# Design review: a helical minibinder for ribosome-binding factor A

Ribosome-binding factor A is a bacterial protein that helps the small ribosomal subunit mature. The site reviewed here spans a set of strands, a helix near the N-terminus and a helix toward the C-terminus. A 65-residue minibinder meets it mainly through two helices of its own.

Target sequence: MASDKRVARVAEQIRKEIGQMLARGVISGLGFVTLVEVRLSRDLGLARLFVSIQGTPAERRKSMSRLVAGSKELRHLLAGRLLIRAVPELRIELDESLDRVESVTHLLAQLEQERQELEGDSPSEPVADPDGEPRED

Starting binder: QNYRRQYRKFERMMQGFKKGWKRLTPELRQEFEDIFQRYARNFGDYGEDYEDDFREFRRELRRLD

This is the structural model for those sequences.
């Protein structure tokens, strides 16, 4: 098992290298794809690559399919870039965090519009999570 | 220039977040800032202006408190 510092350093290197490969178009036909986060297992055997994909639902599914299909090539190229003994397996996962931000901010804009129609512009107290419970990180 | 289009959408989302700032709990504010930080770091690898823009955005949020 690697130390937390070593895991973090290797994960950050993977993020930078894979991000550059995606930006340079190593996998063709990708739409707007962003590598958001890399989580590396403590044994350095598995790297979970969290990606955000913009587009219609169909475009997003196609991009995800192409990323998954290209993951062996990404791993191969990564092997030439890392100075570690065993290159981790790569698992592509969808990051929906910006979709959540967009949903909440859209809801807040809608509520503000409705409030202005009833009361005029008078800011109120902060809004909790839409289901009424604060989240702990 | 794929990352420029992604950044413009990202920037619009940041402005929406700022507009709704006062209606968010401190926990949601922190959660959403962390999300934006992760994305800004990715864009920063392709141009340092993006990280500077995000630092200024965070200062703007603090002035809303």
């Amino acid at each position: 098992m690697a130390s937390d510092k070593r895991v973090a350093r290797v994960a950050e290197q993977i993020r930078k290298e894979i991000g550059q490969m995606l930006a340079r178009g190593v996998i063709s036909g990708l739409g707007f794809v962003t590598l958001v986060e890399v989580r590396l297992s403590r044994d350095l055997g598995l790297a979970r690559l969290f990606v955000s994909i913009q587009g219609t639902p169909a475009e997003r599914r196609k991009s995800m399919s192409r990323l998954v299909a290209g993951s062996k090539e990404l791993r191969h190229l990564l092997a030439g870039r890392l100075l570690i003994r065993a290159v981790p397996e790569l698992r592509i996962e969808l990051d929906e965090s910006l979709d959540r931000v967009e949903s909440v901010t859209h809801l807040l804009a809608q509520l503000e519009q409705e409030r202005q129609e009833l009361e005029g512009d008078s800011p109120s107290e902060p809004v909790a999570d839409p289901d009424g419970e604060p989240r702990e990180d | 220039q794929n990352y420029r289009r992604q950044y413009r959408k990202f920037e619009r989302m940041m402005q929406g977040f700022k507009k709704g700032w006062k209606r968010l709990t401190p926990e949601l504010r922190q959660e959403f800032e962390d999300i934006f930080q992760r994305y800004a770091r990715n864009f920063g690898d392709y141009g340092e202006d993006y990280e500077d823009d995000f630092r200024e955005f965070r200062r703007e949020l603090r002035r809303l408190d």

All structures and outcomes here are computed, and none has been tested in the laboratory. Each candidate edits the binder and is compared with the reference, the best design up to that point.

## 1. Arg23 to Val and Tyr39 to Leu

Arg23, in the first helix, packs on target Leu108, forms a salt bridge with Glu112 and hydrogen-bonds to Ser124 and Val127. Tyr39, in the second, lies against target Thr34, Val36, Ser52 and Leu98 and hydrogen-bonds to Ser52 and Asp95.

The pair is predicted to impair binding. The binder shifts, Val23 only grazes Leu108, and Leu39 keeps Thr34 and Leu98 without any hydrogen bonds. Lost polar contacts at either position could be responsible.

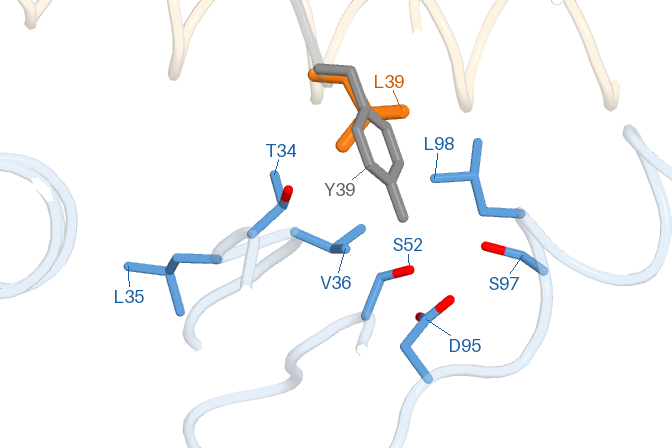
Tyr39 to Leu near target Thr34, Ser52, Asp95 and Leu98, with the old side chain gray, the new one orange and target residues blue. Here and below, any dashes link polar atoms that lie close in one sampled model; the text goes by what most predictions agree on, which may be fewer bonds.

## 2. Tyr3 to Met and Gly20 to Val

Both positions are in the first helix. Tyr3 has no lasting contact with the target, and Gly20 just reaches target Leu108.

This candidate is predicted to improve binding and becomes the reference. Val20 packs on target Thr105 and Leu108, while Met3 only brushes Ala23. Filling the space beside glycine with a nonpolar group is the likelier cause, though the edits are not tested separately. Binder Lys9 also gains a salt bridge to target Glu102.

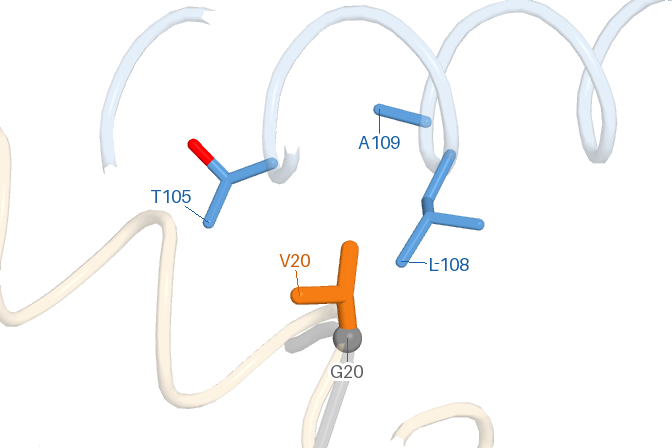
Gly20 to Val beside target Thr105, Leu108 and Ala109.

## 3. Arg5 to Glu and Arg23 to Pro

Arg5 rests on the target's Phe32. Arg23 now packs against and pairs with target Glu112.

The edits are predicted to impair binding. Glu5 retains its packing, but Pro23 makes only faint contact with target Leu108, and the Lys9 salt bridge disappears. Proline lacks a backbone amide hydrogen and may distort the end of the helix, although the charge reversal could also contribute.

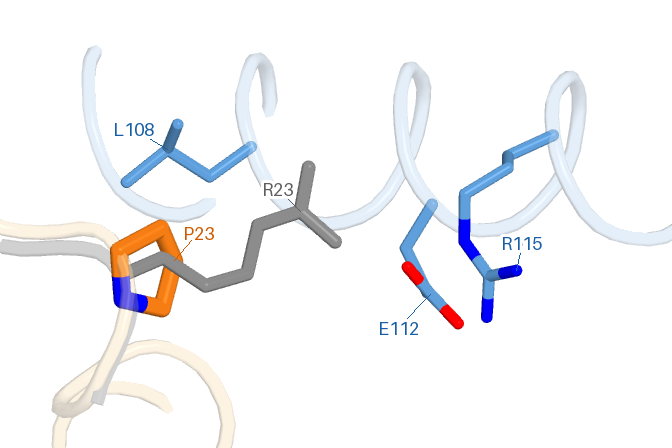
Arg23 to Pro near target Leu108, Glu112 and Arg115.

## 4. Arg5 to Leu and Gln6 to Met

Both residues touch the target's Phe32, and Gln6 also hydrogen-bonds to target Thr34 and the Val33 backbone.

Binding is predicted to be impaired. Leu5 stays on the ring, whereas Met6 packs on target Gln54 and forms neither hydrogen bond. The exposed polar groups of this strand probably favor an amide partner.

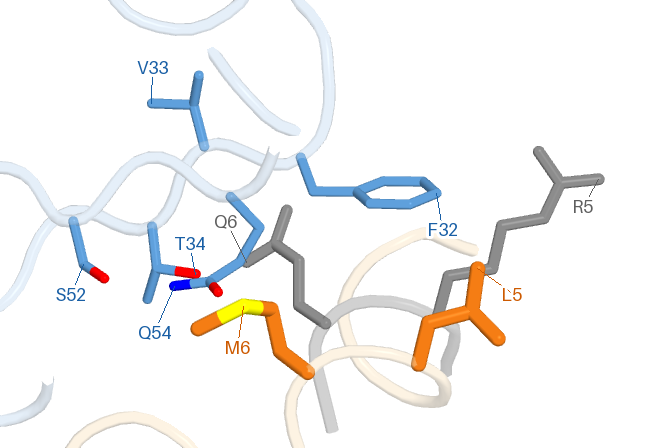
Arg5 to Leu and Gln6 to Met near target Phe32, Val33, Thr34 and Gln54.

## 5. Val20 to His and Tyr39 to Thr

Val20 sits on target Thr105 and Leu108. Tyr39 covers target Val36 and Leu98 and hydrogen-bonds to Ser52 and Asp95.

Together these are predicted to impair binding severely. The binder has no reliable placement, so new contacts cannot be read. Histidine may be too bulky or polar for its nonpolar spot, and threonine too short to replace a ring.

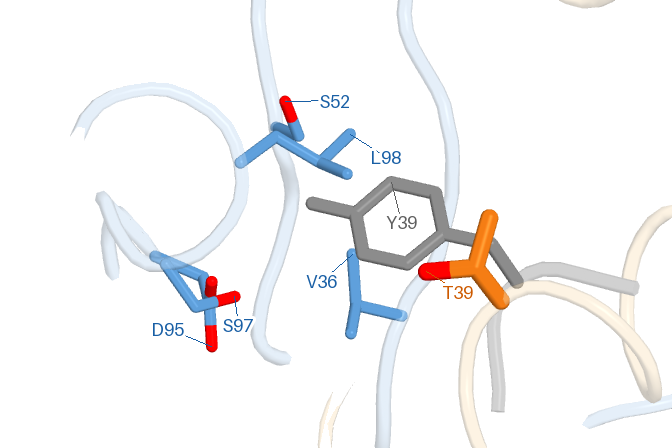
Tyr39 to Thr near target Val36, Ser52, Asp95 and Leu98.

## 6. Met13 to Arg and Tyr46 to Phe

Met13 packs on target Leu98, Val101 and Glu102. Tyr46 lies on target Gln20 and Ala23, hydrogen-bonding to the backbone of Gly19 and Gln20.

Predicted binding is essentially unchanged, and the reference stays. Arg13 gives up Val101 and pairs with Glu102 as binder Lys9 loses that partner, so the salt bridge may simply change hands. Phe46 keeps the packing without the hydrogen bonds.

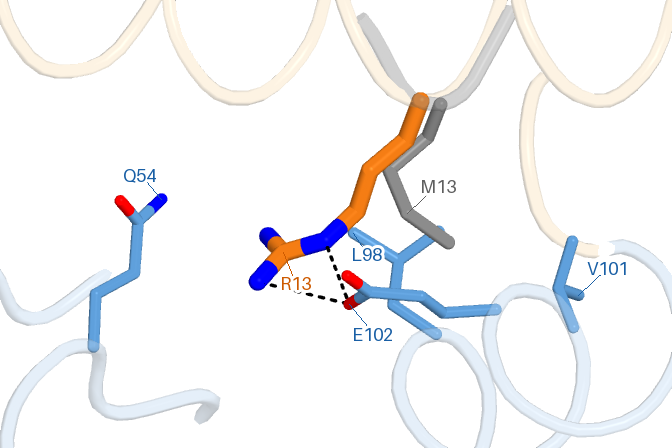
Met13 to Arg near target Leu98, Val101 and Glu102.

## 7. Phe32 to Val and Arg38 to His

The binder's Phe32, in the second helix, packs on target Val101 and Val104. Arg38 forms a salt bridge with target Glu37.

A large impairment of binding is predicted, with no dependable model of the complex. Valine probably leaves a gap over the nonpolar patch, and the shorter, mostly neutral histidine is a poor partner for glutamate. Their shares cannot be separated.

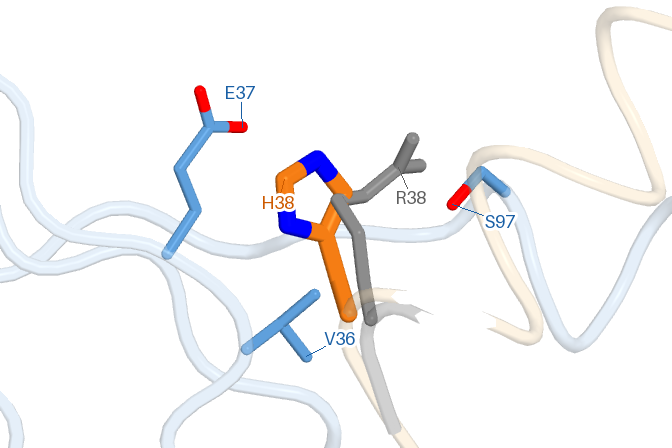
Arg38 to His near target Val36, Glu37 and Ser97.

## 8. Phe32 to Met and Asp45 to Glu

Binder Phe32 covers target Val101 and Val104, and Asp45 pairs with target Arg15.

These conservative edits are predicted to impair binding. Met32 touches both valines, but a flexible chain may cover them less well than a ring. Glu45 keeps the salt bridge and reaches target Lys16, yet also approaches the like charge of Glu12.

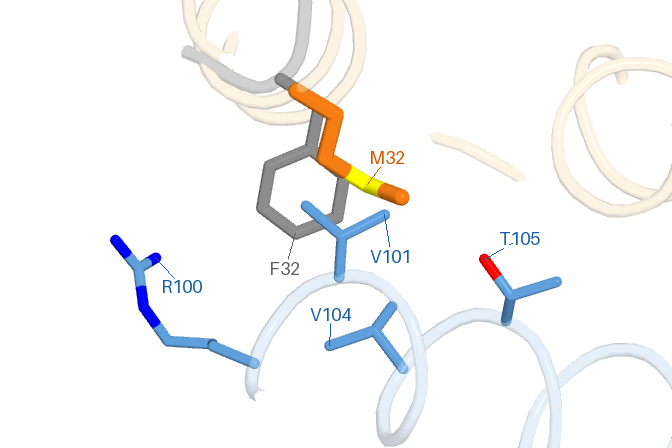
Binder Phe32 to Met against target Val101 and Val104.

## 9. Lys9 to Glu and Ile35 to Met

Lys9 touches target Gln54 and pairs with Glu102. Ile35 packs on target Ser97, Leu98 and Val101.

The candidate is predicted to impair binding sharply. Glu9 loses the salt bridge and brings negative charge toward an acidic surface, a plausible cause. Met35 keeps the same partners, but neighboring binder Phe36 loses target Leu98, so poorer packing may contribute.

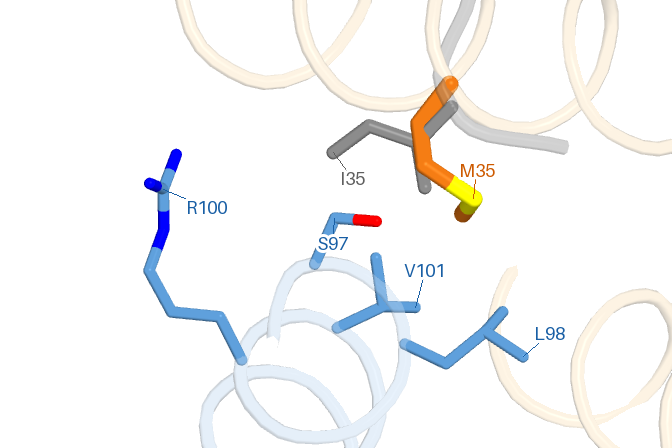
Ile35 to Met against target Ser97, Leu98 and Val101.

## 10. Glu31 to Tyr and Tyr46 to Trp

Glu31 forms a salt bridge with target Arg100, and Tyr46 lies along target Gly19, Gln20 and Ala23.

The prediction is impaired binding. Tyr31 merely skims Arg100, and Trp46 has no consistent target contact. One edit removes a charge pair, while the other may add a ring too large for its seat.

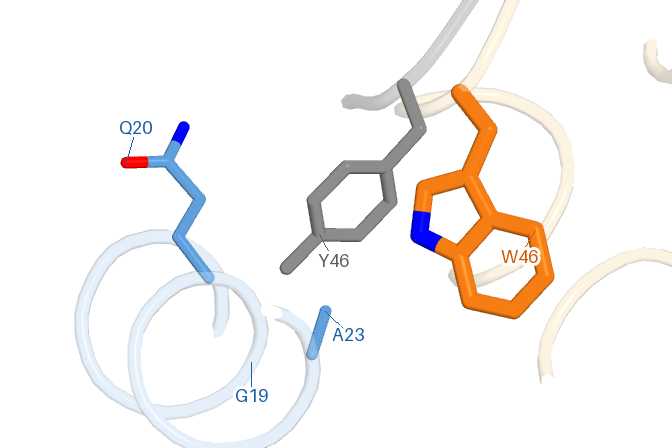
Tyr46 to Trp near target Gly19, Gln20 and Ala23.

## 11. Lys9 to Arg and Arg41 to Lys

Lys9 contacts target Gln54 and Glu102. Arg41 pairs with target Glu12 and packs against the like-charged Arg15.

Binding is predicted to stay about level, so neither edit is kept. Lys41 reproduces the old contacts, while Arg9 touches its partners only lightly. Retaining positive charge may matter more than the exact side chain.

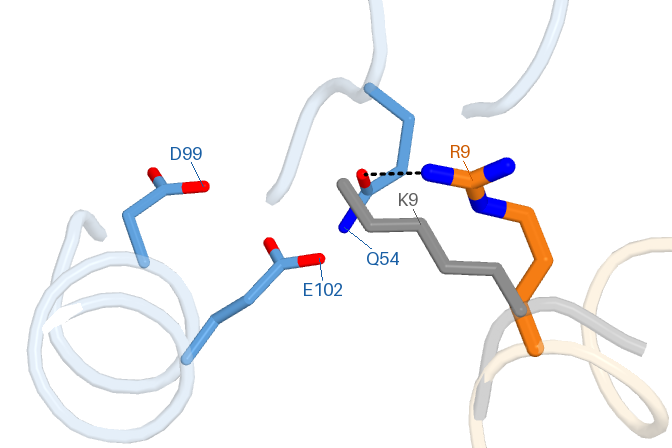
Lys9 to Arg near target Gln54, Asp99 and Glu102.

## 12. Ile35 to Pro and Asp45 to Arg

Ile35 sits on target Ser97, Leu98 and Val101, and Asp45 pairs with target Arg15.

This combination is predicted to impair binding greatly. Pro35 loses Val101 and likely disrupts the middle of the second helix, while Arg45 faces Arg15 with the same charge. Binder Arg38 gains a salt bridge to target Asp95, apparently too little to compensate.

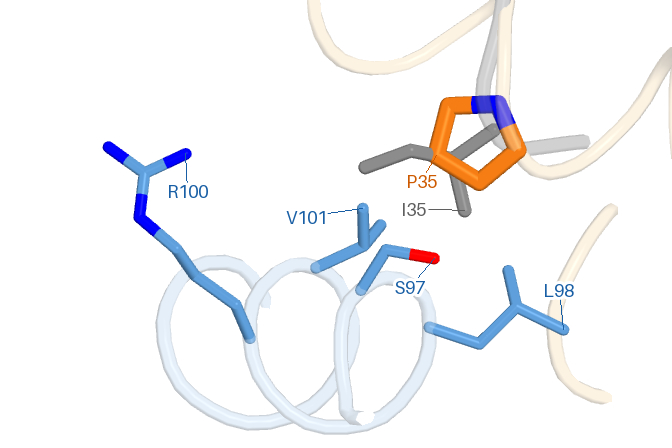
Ile35 to Pro near target Ser97, Leu98 and Val101.

## 13. Met3 to Ser and Phe32 to Gly

Met3 is in light contact with target Ala23. Binder Phe32 packs on target Val101 and Val104.

Predicted binding is heavily impaired. Ser3 leaves the target, Gly32 scarcely reaches Val101, and binder Met13 and Ile35 lose that valine too, although Phe17 gains it. Removing the ring probably unsettles the whole nonpolar cluster.

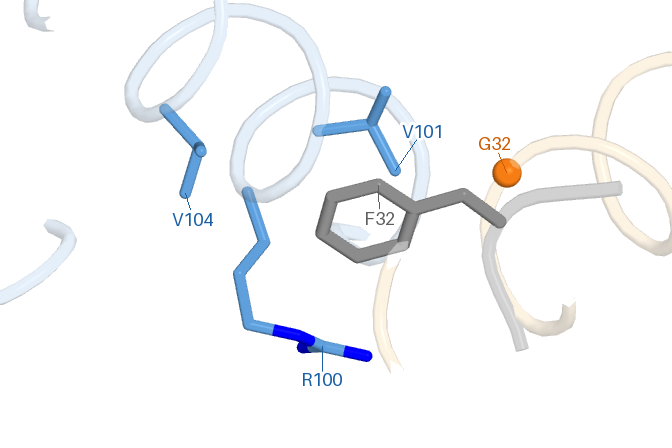
Binder Phe32 to Gly near target Val101 and Val104.

## 14. Tyr39 to His and Asp45 to Ser

Tyr39 packs on target Val36 and Leu98 and hydrogen-bonds to Ser52 and Asp95. Asp45 pairs with target Arg15.

Little change in binding is predicted, and the reference stands. His39 retains Val36 and Leu98 without the hydrogen bonds, and Ser45 loses the salt bridge. Those polar contacts therefore look dispensable here. Given the earlier candidates with leucine and threonine, a ring may be what position 39 needs.

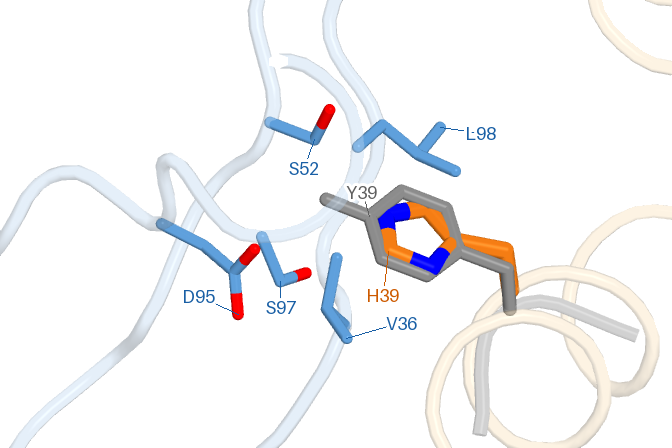
Tyr39 to His near target Val36, Ser52, Asp95 and Leu98.

## 15. Trp21 to Tyr and Tyr46 to Phe

Trp21, in the first helix, has no regular target contact. Tyr46 packs on target Gln20 and Ala23 and hydrogen-bonds to the nearby backbone.

The pair is predicted to improve binding and is carried forward. Tyr21 also stays off the target, Phe46 keeps only the packing, and binder Arg23 regains target Leu108. These contacts do not clearly explain the gain. Phe46 also appears in the level candidate 6, so it cannot be credited alone.

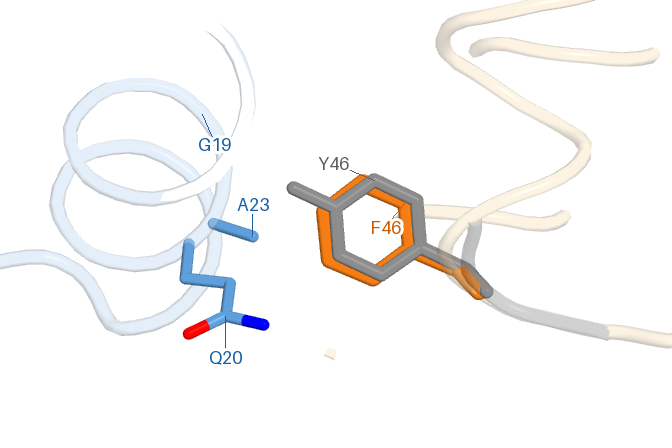
Tyr46 to Phe beside target Gly19, Gln20 and Ala23.

## 16. Met13 to Ile and Arg23 to Leu

Met13 packs on target Leu98, Val101 and Glu102. Arg23 contacts target Leu108 and forms a salt bridge with Glu112.

An improvement in binding is predicted, making this the reference. Ile13 keeps the same partners, while Leu23 packs on target Glu112 and Val127 and makes a backbone hydrogen bond with Val127. Binder Phe10 gains target Leu98, and Lys9 pairs with Asp99. Isoleucine may tighten the central packing, and leucine may offer reach that valine and proline lack, but neither effect is isolated.

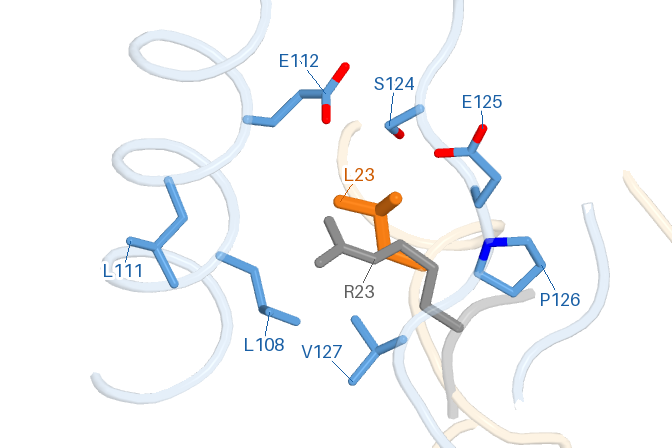
Arg23 to Leu near target Leu108, Glu112 and Val127.

## What the predictions favor

The best design is candidate 16, which carries Tyr3 to Met, Met13 to Ile, Gly20 to Val, Trp21 to Tyr, Arg23 to Leu and Tyr46 to Phe. It is predicted to bind far better than the start, with a confidently modelled interface.

Final binder: QNMRRQYRKFERIMQGFKKVYKLLTPELRQEFEDIFQRYARNFGDFGEDYEDDFREFRRELRRLD

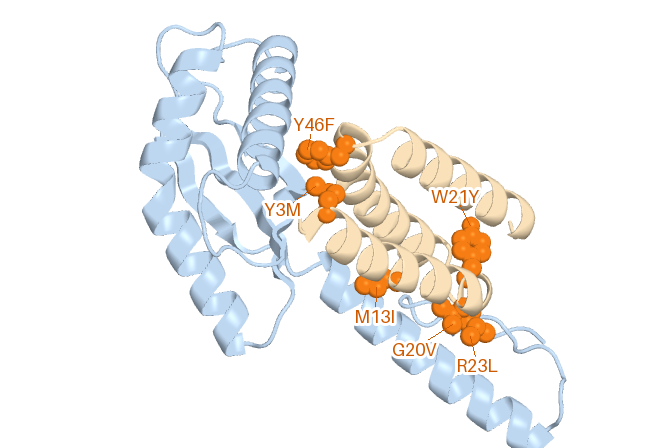
The final complex, with the target pale blue, the binder pale orange and side chains that differ from the start as orange spheres.

Because edits come in pairs, preferences at single positions are inferences. The predictions chiefly favor nonpolar coverage of the target helix from Leu98 to Leu108. On the binder, that means phenylalanine at 32, isoleucine at 13 and 35 and valine at 20, supported by Phe10 and Phe36, with leucine at 23 extending toward the target's tail.

Across the target's strands, they favor glutamine at binder position 6 and a ring, tyrosine or histidine, at 39. A phenyl-sized ring suits position 46, against target Gln20 and Ala23. Positive charge fits at 9, near target Asp99 and Glu102, and at 41, near Glu12, while 45 accepts aspartate or serine.

The predictions argue against shrinking binder Phe32, placing proline in the contact helices, putting tryptophan at 46, and reversing the charge at 9 or 45.